The target is an archaeal SprT-like domain-containing protein, possibly a single domain of it: MNTDQALIIGKQILKQHNIFDWNIEIDRAKKRLGCCHWKTKKITLSKEFTELNNEAIILNTIKHEVAHIIAGYTAGHGQYWKVICKIVGCNDSRFVDSSIINRPKGKRIYICPICKETYTYNRILKRNYSCITCSTKNNNGKYTEKYKLILK

The starting binder is an 89-residue minibinder: SEDEEIRRLYELARAGDREAFEELVRRMVARYGLSAVAAQFNVSEAEIFRPFGVVEEGSESEILLDYILDDEDGDDRLVFLEWVDLALQ

Predicted complex (target, then binder):
Amino acid sequence: MNTDQALIIGKQILKQHNIFDWNIEIDRAKKRLGCCHWKTKKITLSKEFTELNNEAIILNTIKHEVAHIIAGYTAGHGQYWKVICKIVGCNDSRFVDSSIINRPKGKRIYICPICKETYTYNRILKRNYSCITCSTKNNNGKYTEKYKLILK
Amino acid sequence: SEDEEIRRLYELARAGDREAFEELVRRMVARYGLSAVAAQFNVSEAEIFRPFGVVEEGSESEILLDYILDDEDGDDRLVFLEWVDLALQ
């Protein structure tokens, strides 16, 4: 989705819900779609996530953050927030289905030496991690050096 | 007190002290639990661990720290610090 269009629509959604003291902006988050900033009263949308995903996903994200504003800081993802989600018209699950989201890829590529599955990160890892797929199938979900992710 | 130490670590971390930030992450996970801290990023505990594979050694707070610091622009660091500030009120 175009980020300028997302900001225009986000401002319209805020106005539709009589929210005049919050703004919507773009940020550079790589691991989340959107966030409320309570001290500065702004919603931020990730540039890369917005560009990689369709309008339906981004609208749901904006409405999710609007539901937080209406429900209040202390409601979190509790029952009151879920009621507000139904009013606002967003999914009342606290998490978007990860299988449908297109995520920004990190510039550091790690590979499982056995199954060749790739993992991407934004920084070089400081800890040893093993492949989830191989570790789950063959090592009871536990780390083993055989499946250690290797910087490509 | 614990609140005084967390507030001291917050001020140092806000000023760019990396060791203070790492200790602040550990203390906030110890006080509120990983699930509550993860919620501030709009993610589950599973979504924090999922991108990193299976860790050889590390506490939950150390894995969360790796997640937060896997962000060259520092946006997740700022989200965490804003939450700490709100939680201390």
């Amino acid at each position: 989705m175009n980020t300028d269009q997302a900001l225009i629509i986000g401002k319209q959604i805020l106005k539709q819900h009589n929210i005049f003291d919050w703004n919507i902006e773009i940020d550079r988050a790589k691991k989340r779609l959107g966030c409320c900033h309570w001290k500065t009263k702004k919603i931020t949308l990730s540039k890369e996530f917005t560009e990689l995903n369709n309008e339906a996903i981004i609208l749901n994200t904006i409405k999710h953050e609007v539901a937080h504003i209406i429900a209040g800081y202390t409601a979190g993802h509790g029952q009151y927030w879920k009621v507000i989600c139904k009013i606002v018209g967003c999914n009342d699950s606290r998490f978007v289905d990860s299988s449908i989201i297109n995520r920004p890829k990190g510039k550091r590529i790690y590979i499982c030496p056995i199954c060749k599955e790739t993992y991407t990160y934004n920084r070089i890892l400081k800890r040893n991690y093993s492949c989830i797929t191989c570790s789950t199938k063959n090592n009871n979900g536990k780390y083993t050096e055989k499946y250690k992710l290797i910087l490509k | 007190s614990e609140d005084e130490e967390i507030r001291r670590l917050y001020e140092l971390a806000r000023a760019g002290d990396r060791e203070a930030f790492e200790e602040l992450v550990r203390r906030m996970v110890a006080r509120y639990g990983l699930s509550a801290v993860a919620a501030q990023f709009n993610v589950s505990e599973a979504e924090i661990f999922r991108p990193f594979g299976v860790v050889e050694e590390g506490s939950e707070s150390e894995i969360l720290l790796d997640y937060i610091l896997d962000d060259e622009d520092g946006d997740d660091r700022l989200v965490f610090l804003e939450w700490v500030d709100l939680a201390l009120q």

The site is rich in basic and aromatic side chains. Along one stretch, the binder's loop from P51 to E56 and its fifth helix follow target residues Y121 to S130. Along another, the binder's sixth helix runs past target R28 to K39 and Y73. Every structure here is computed, and every effect on binding is a model's judgment of the interface rather than a measurement.

Would W83F change how the binder holds the target? Yes, it is predicted to bind more strongly. Either ring, in the sixth helix, only grazes target Y73, while binder E82 trades a hydrogen bond to target H37 for one to the K39 backbone. The smaller ring may let the helix settle better. This variant becomes the working design.

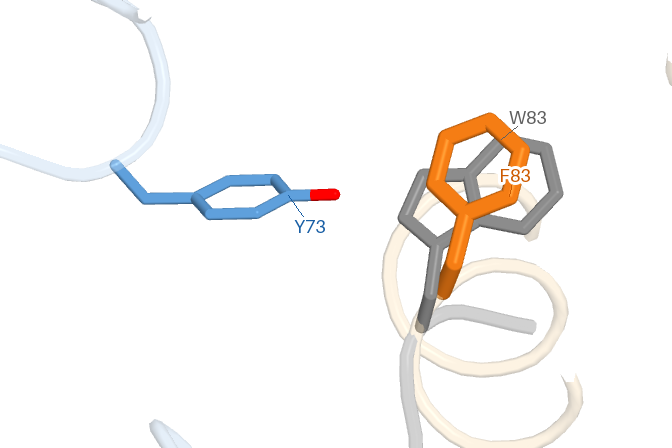
W83F beside target Y73, with the old side chain gray, the new one orange and target residues blue. Dashes in these pictures mark polar contacts in a single prediction; a bond that most other predictions lack is treated as absent in the text.

How does S35P fare against the working design? It fares worse in the prediction. Neither residue keeps a steady hold on the target, so contacts offer no explanation. Proline lacks a backbone NH and may disturb the third helix.

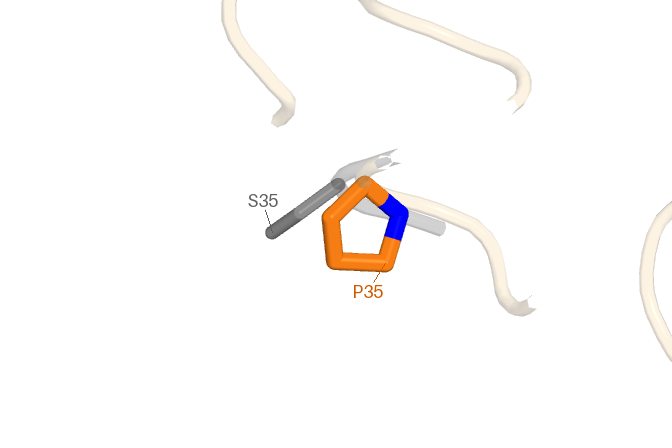
S35P, with no target residue near enough to draw.

Suppose I63A were present: would this be a poorer binder? Yes, a poorer one is predicted. In the fifth helix, alanine actually sits more closely against target Y129 than isoleucine does, but binder E62 loses its backbone hydrogen bond to target R127. Isoleucine's bulk may support the binder's local shape.

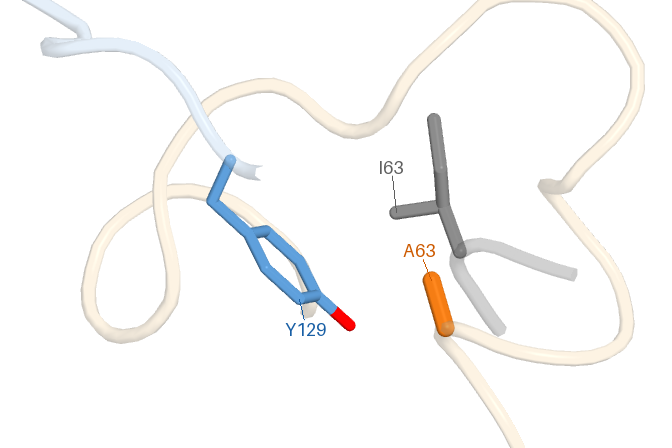
I63A beside target Y129.

Would F52L+Y67G outcompete the working design? No, it is expected to lose by a wide margin. Leucine in the loop keeps phenylalanine's contacts with target Y121 and Y129 and adds a backbone hydrogen bond to Y121. Glycine in the fifth helix gives up tyrosine's packing and hydrogen bonds with target K31. Two aromatic rings vanish together, and either could matter.

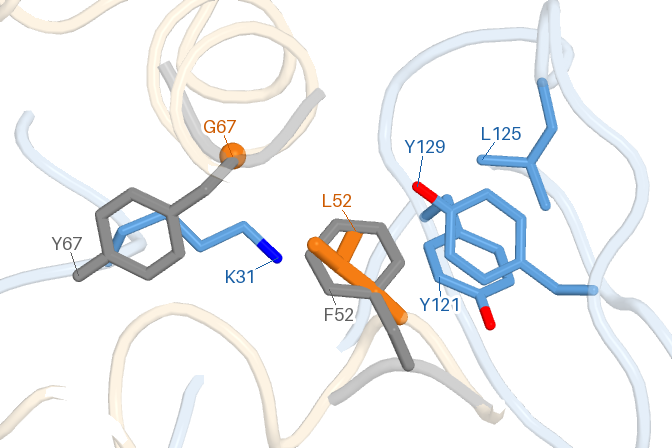
F52L+Y67G with target K31, Y121, L125 and Y129.

Would E47D+E56R make any difference? Yes, the modelled binding is weaker. Aspartate in the fourth helix preserves the salt bridge to target R103. In the loop, E56 hydrogen-bonds to target N128 and rests against Y143, whereas arginine only brushes them. That loss may outweigh removing a negative charge near target E145.

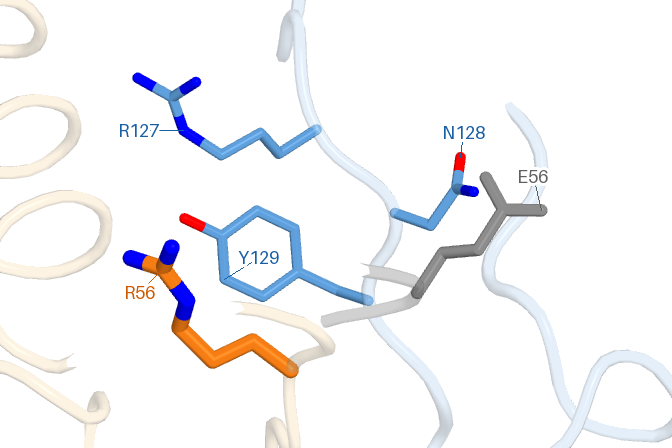
E56R near target R127, N128 and Y129, with the old binder laid onto the new pose.

How does A39K+E72I+E82R compare? It is predicted to fare far worse, and the model cannot place it reliably. In the working design, third-helix A39 skims target H77, loop residue E72 pairs with target K107, and sixth-helix E82 lies against target H37 and K39. Removing two acids and adding two bases plausibly suits this basic surface badly, though no substitution can be singled out.

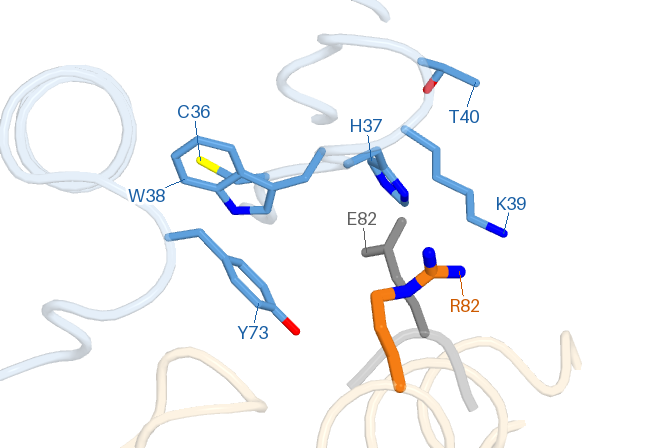
E82R with target C36, H37, W38, K39, T40 and Y73.

With D76W+F83L in place, would the binder be poorer? Yes, according to the computation. In the sixth helix, tryptophan lies against target K31 and R32 but forfeits aspartate's salt bridge to R32. Leucine draws closer to target Y73 and adds a backbone hydrogen bond. Perhaps the extra packing cannot repay the lost charge pair.

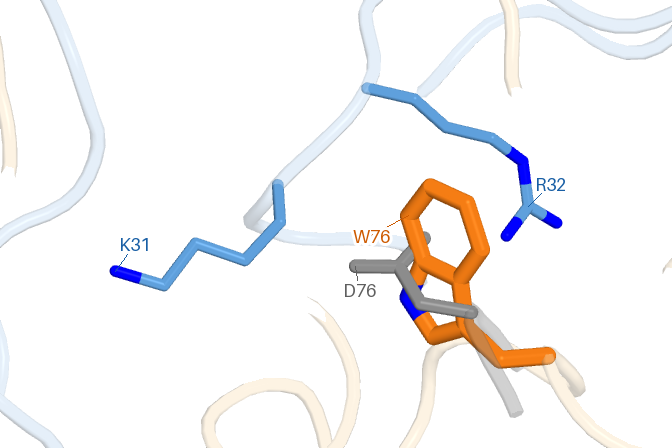
D76W beside target K31 and R32.

Could Q40G+E47D+E56R beat the working design? No, it is expected to lose. Glycine in the third helix drops glutamine's light contact with target Y73, and D47 now misses target R103. This time R56 keeps the backbone hydrogen bond to target N128 and the packing with Y143, so retaining those appears insufficient.

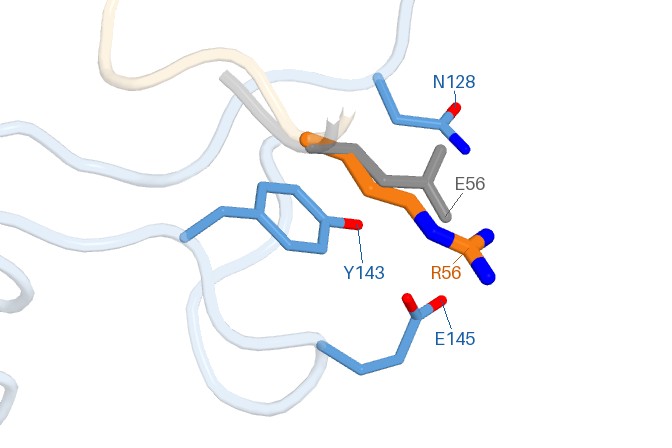
E56R with target N128, Y143 and E145.

Would S44D alter binding? Yes, it is predicted to weaken it. Both serine and aspartate at this loop position rest against target F95, while binder Y67 loses a hydrogen bond to the target's K31 backbone. A carboxylate may be less comfortable than a small neutral group against an aromatic ring.

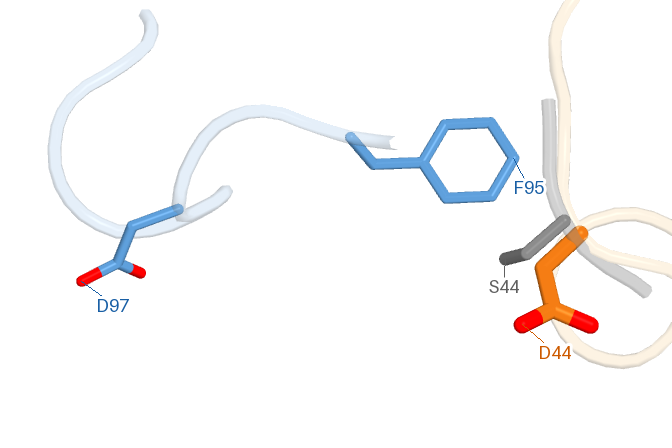
S44D near target F95 and D97.

How does F52P fare? Far worse, in the model. Like leucine earlier, proline keeps the contacts with target Y121 and Y129 and adds a backbone hydrogen bond, so the contacts hardly explain the drop. Both results fit the idea that a broad aromatic ring serves best against these tyrosines, and here position 52 changes alone.

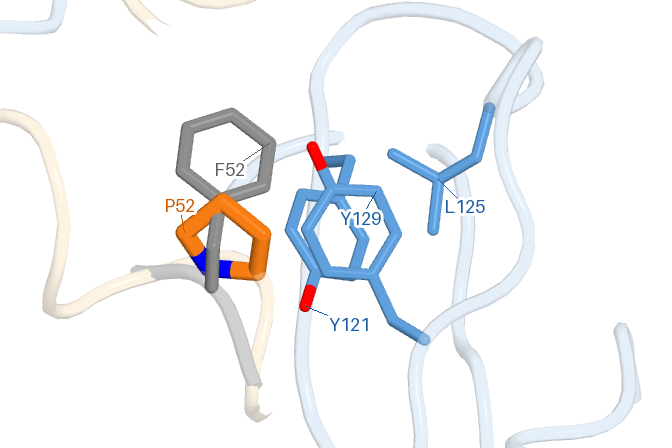
F52P with target Y121, L125 and Y129.

Suppose we make R18F+Q40I+D70N: is the binder poorer? Yes, it is computed to be. Position 18, in the second helix, has no steady target contact either way, and isoleucine loses Q40's faint contacts with target C35 and Y73. In the fifth helix, D70 accepts hydrogen bonds from the backbone of target N122 and R123, but asparagine keeps only the N122 bond. A carboxylate may suit that backbone better, though the other substitutions could contribute.

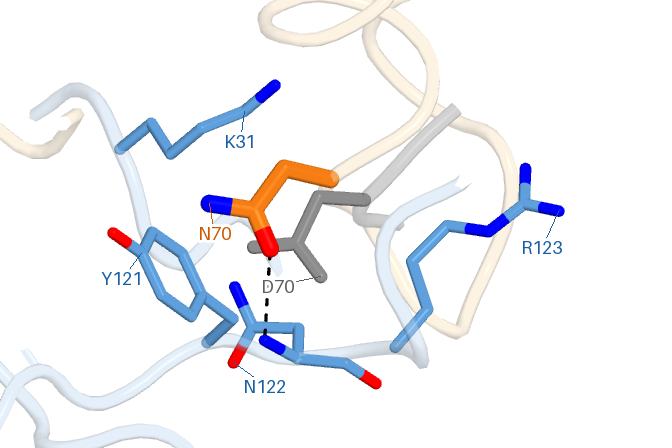
D70N with target K31, Y121, N122 and R123.

Would Y67W+A87V outcompete the working design? Yes, the prediction says it would. Tryptophan gives up tyrosine's hydrogen bonds with target K31 but still lies against it, plausibly offering a broader face to lysine's long side chain. Valine in the sixth helix just reaches target Y73, which alanine does not, and binder N42 gains a hydrogen bond to target H64. The substitutions cannot be credited separately, and both enter the working design.

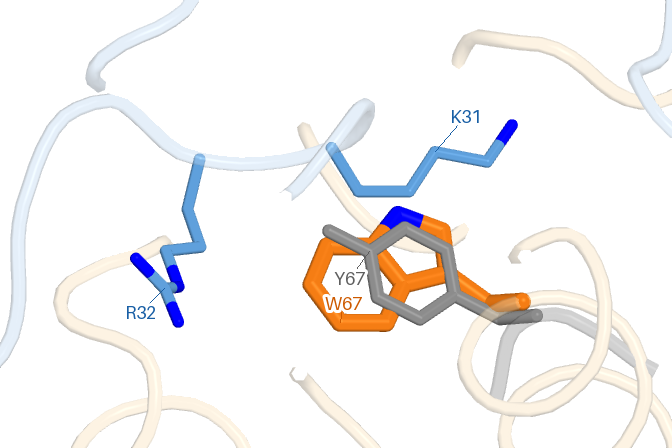
Y67W beside target K31 and R32.

Would E56W+D70F+D85W bind any differently? Yes, far more weakly by prediction, with no dependable placement on the target. Three acids are replaced: E56, bonded to target N128; D70, now paired with target K31 as well as the N122 and R123 backbone; and sixth-helix D85, paired with target K39. Aromatic rings cannot reproduce those carboxylate interactions, which may explain the result.

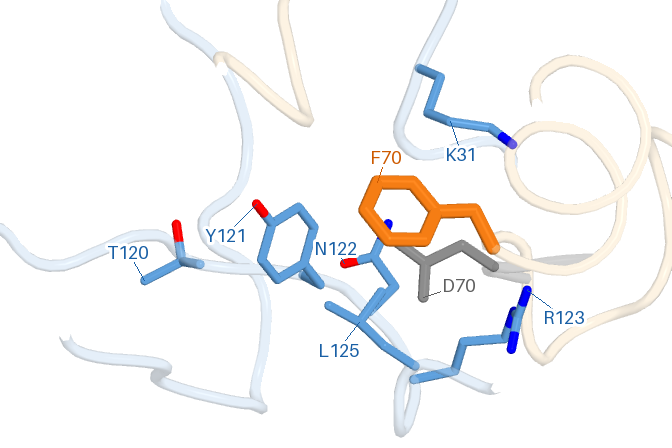
D70F with target K31, T120, Y121, N122, R123 and L125.

How does V55I+D76E+D85W compare with the working design? It is predicted to fare better. Isoleucine in the loop keeps valine's contacts with target R127 and Y129. The longer glutamate preserves the salt bridge to target R32 and also nestles against K31 and R32. Tryptophan exchanges the salt bridge to target K39 for packing along that lysine. Its tolerance here suggests that the previous variant suffered mainly at position 56 or 70. All three substitutions are carried forward, with their individual shares unknown.

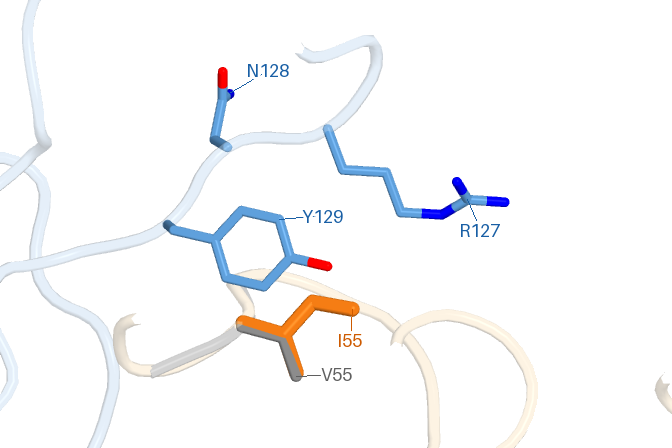
V55I with target R127, N128 and Y129.

If A39G+E56R were present, would the binder be poorer? Yes, the model expects so. Glycine loses alanine's slight contact with target F95 and may loosen the third helix. R56 retains the backbone bond to target N128 but lacks glutamate's additional hydrogen bond, and binder I55 slips off target R127. Every variant containing R56 loses, although it never appears alone.

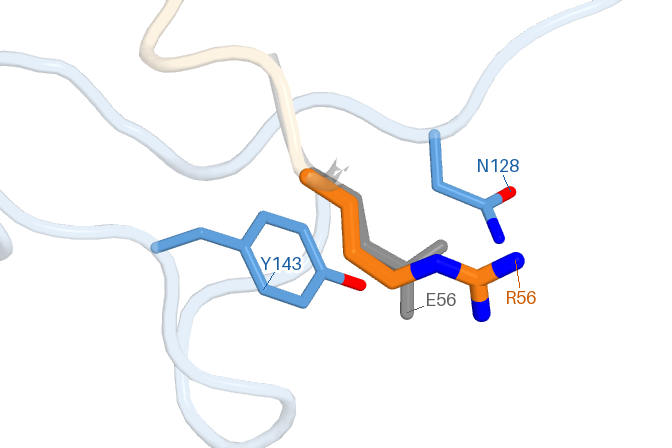
E56R beside target N128 and Y143.

The best design overall carries V55I+Y67W+D76E+W83F+D85W+A87V and is predicted to bind far better than the start, with a confidently modelled interface: SEDEEIRRLYELARAGDREAFEELVRRMVARYGLSAVAAQFNVSEAEIFRPFGVIEEGSESEILLDWILDDEDGDERLVFLEFVWLVLQ

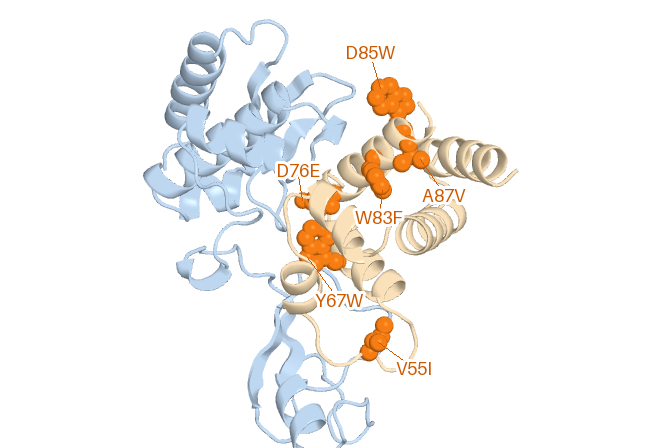
The final complex, with the target pale blue, the binder pale orange and side chains that differ from the start as orange spheres.

So what does this target want? The predictions favor an aromatic ring at binder position 52 against target Y121 and Y129, with branched hydrophobic residues at 54 and 55 alongside. They favor keeping acids that have specific partners: binder E47 with target R103, E56 with N128, D66 with R127, D70 with K31 and the N122 and R123 backbone, and E76 with R32. Tryptophans at binder 67 and 85 appear to suit target K31 and K39, and phenylalanine is preferred to tryptophan at 83. Several of these preferences rest on grouped substitutions or untested contacts. The predictions discourage stripping several acids at once, proline at binder 35 or 52, aspartate at 44 and alanine at 63, and every variant that introduces glycine is modelled as weaker.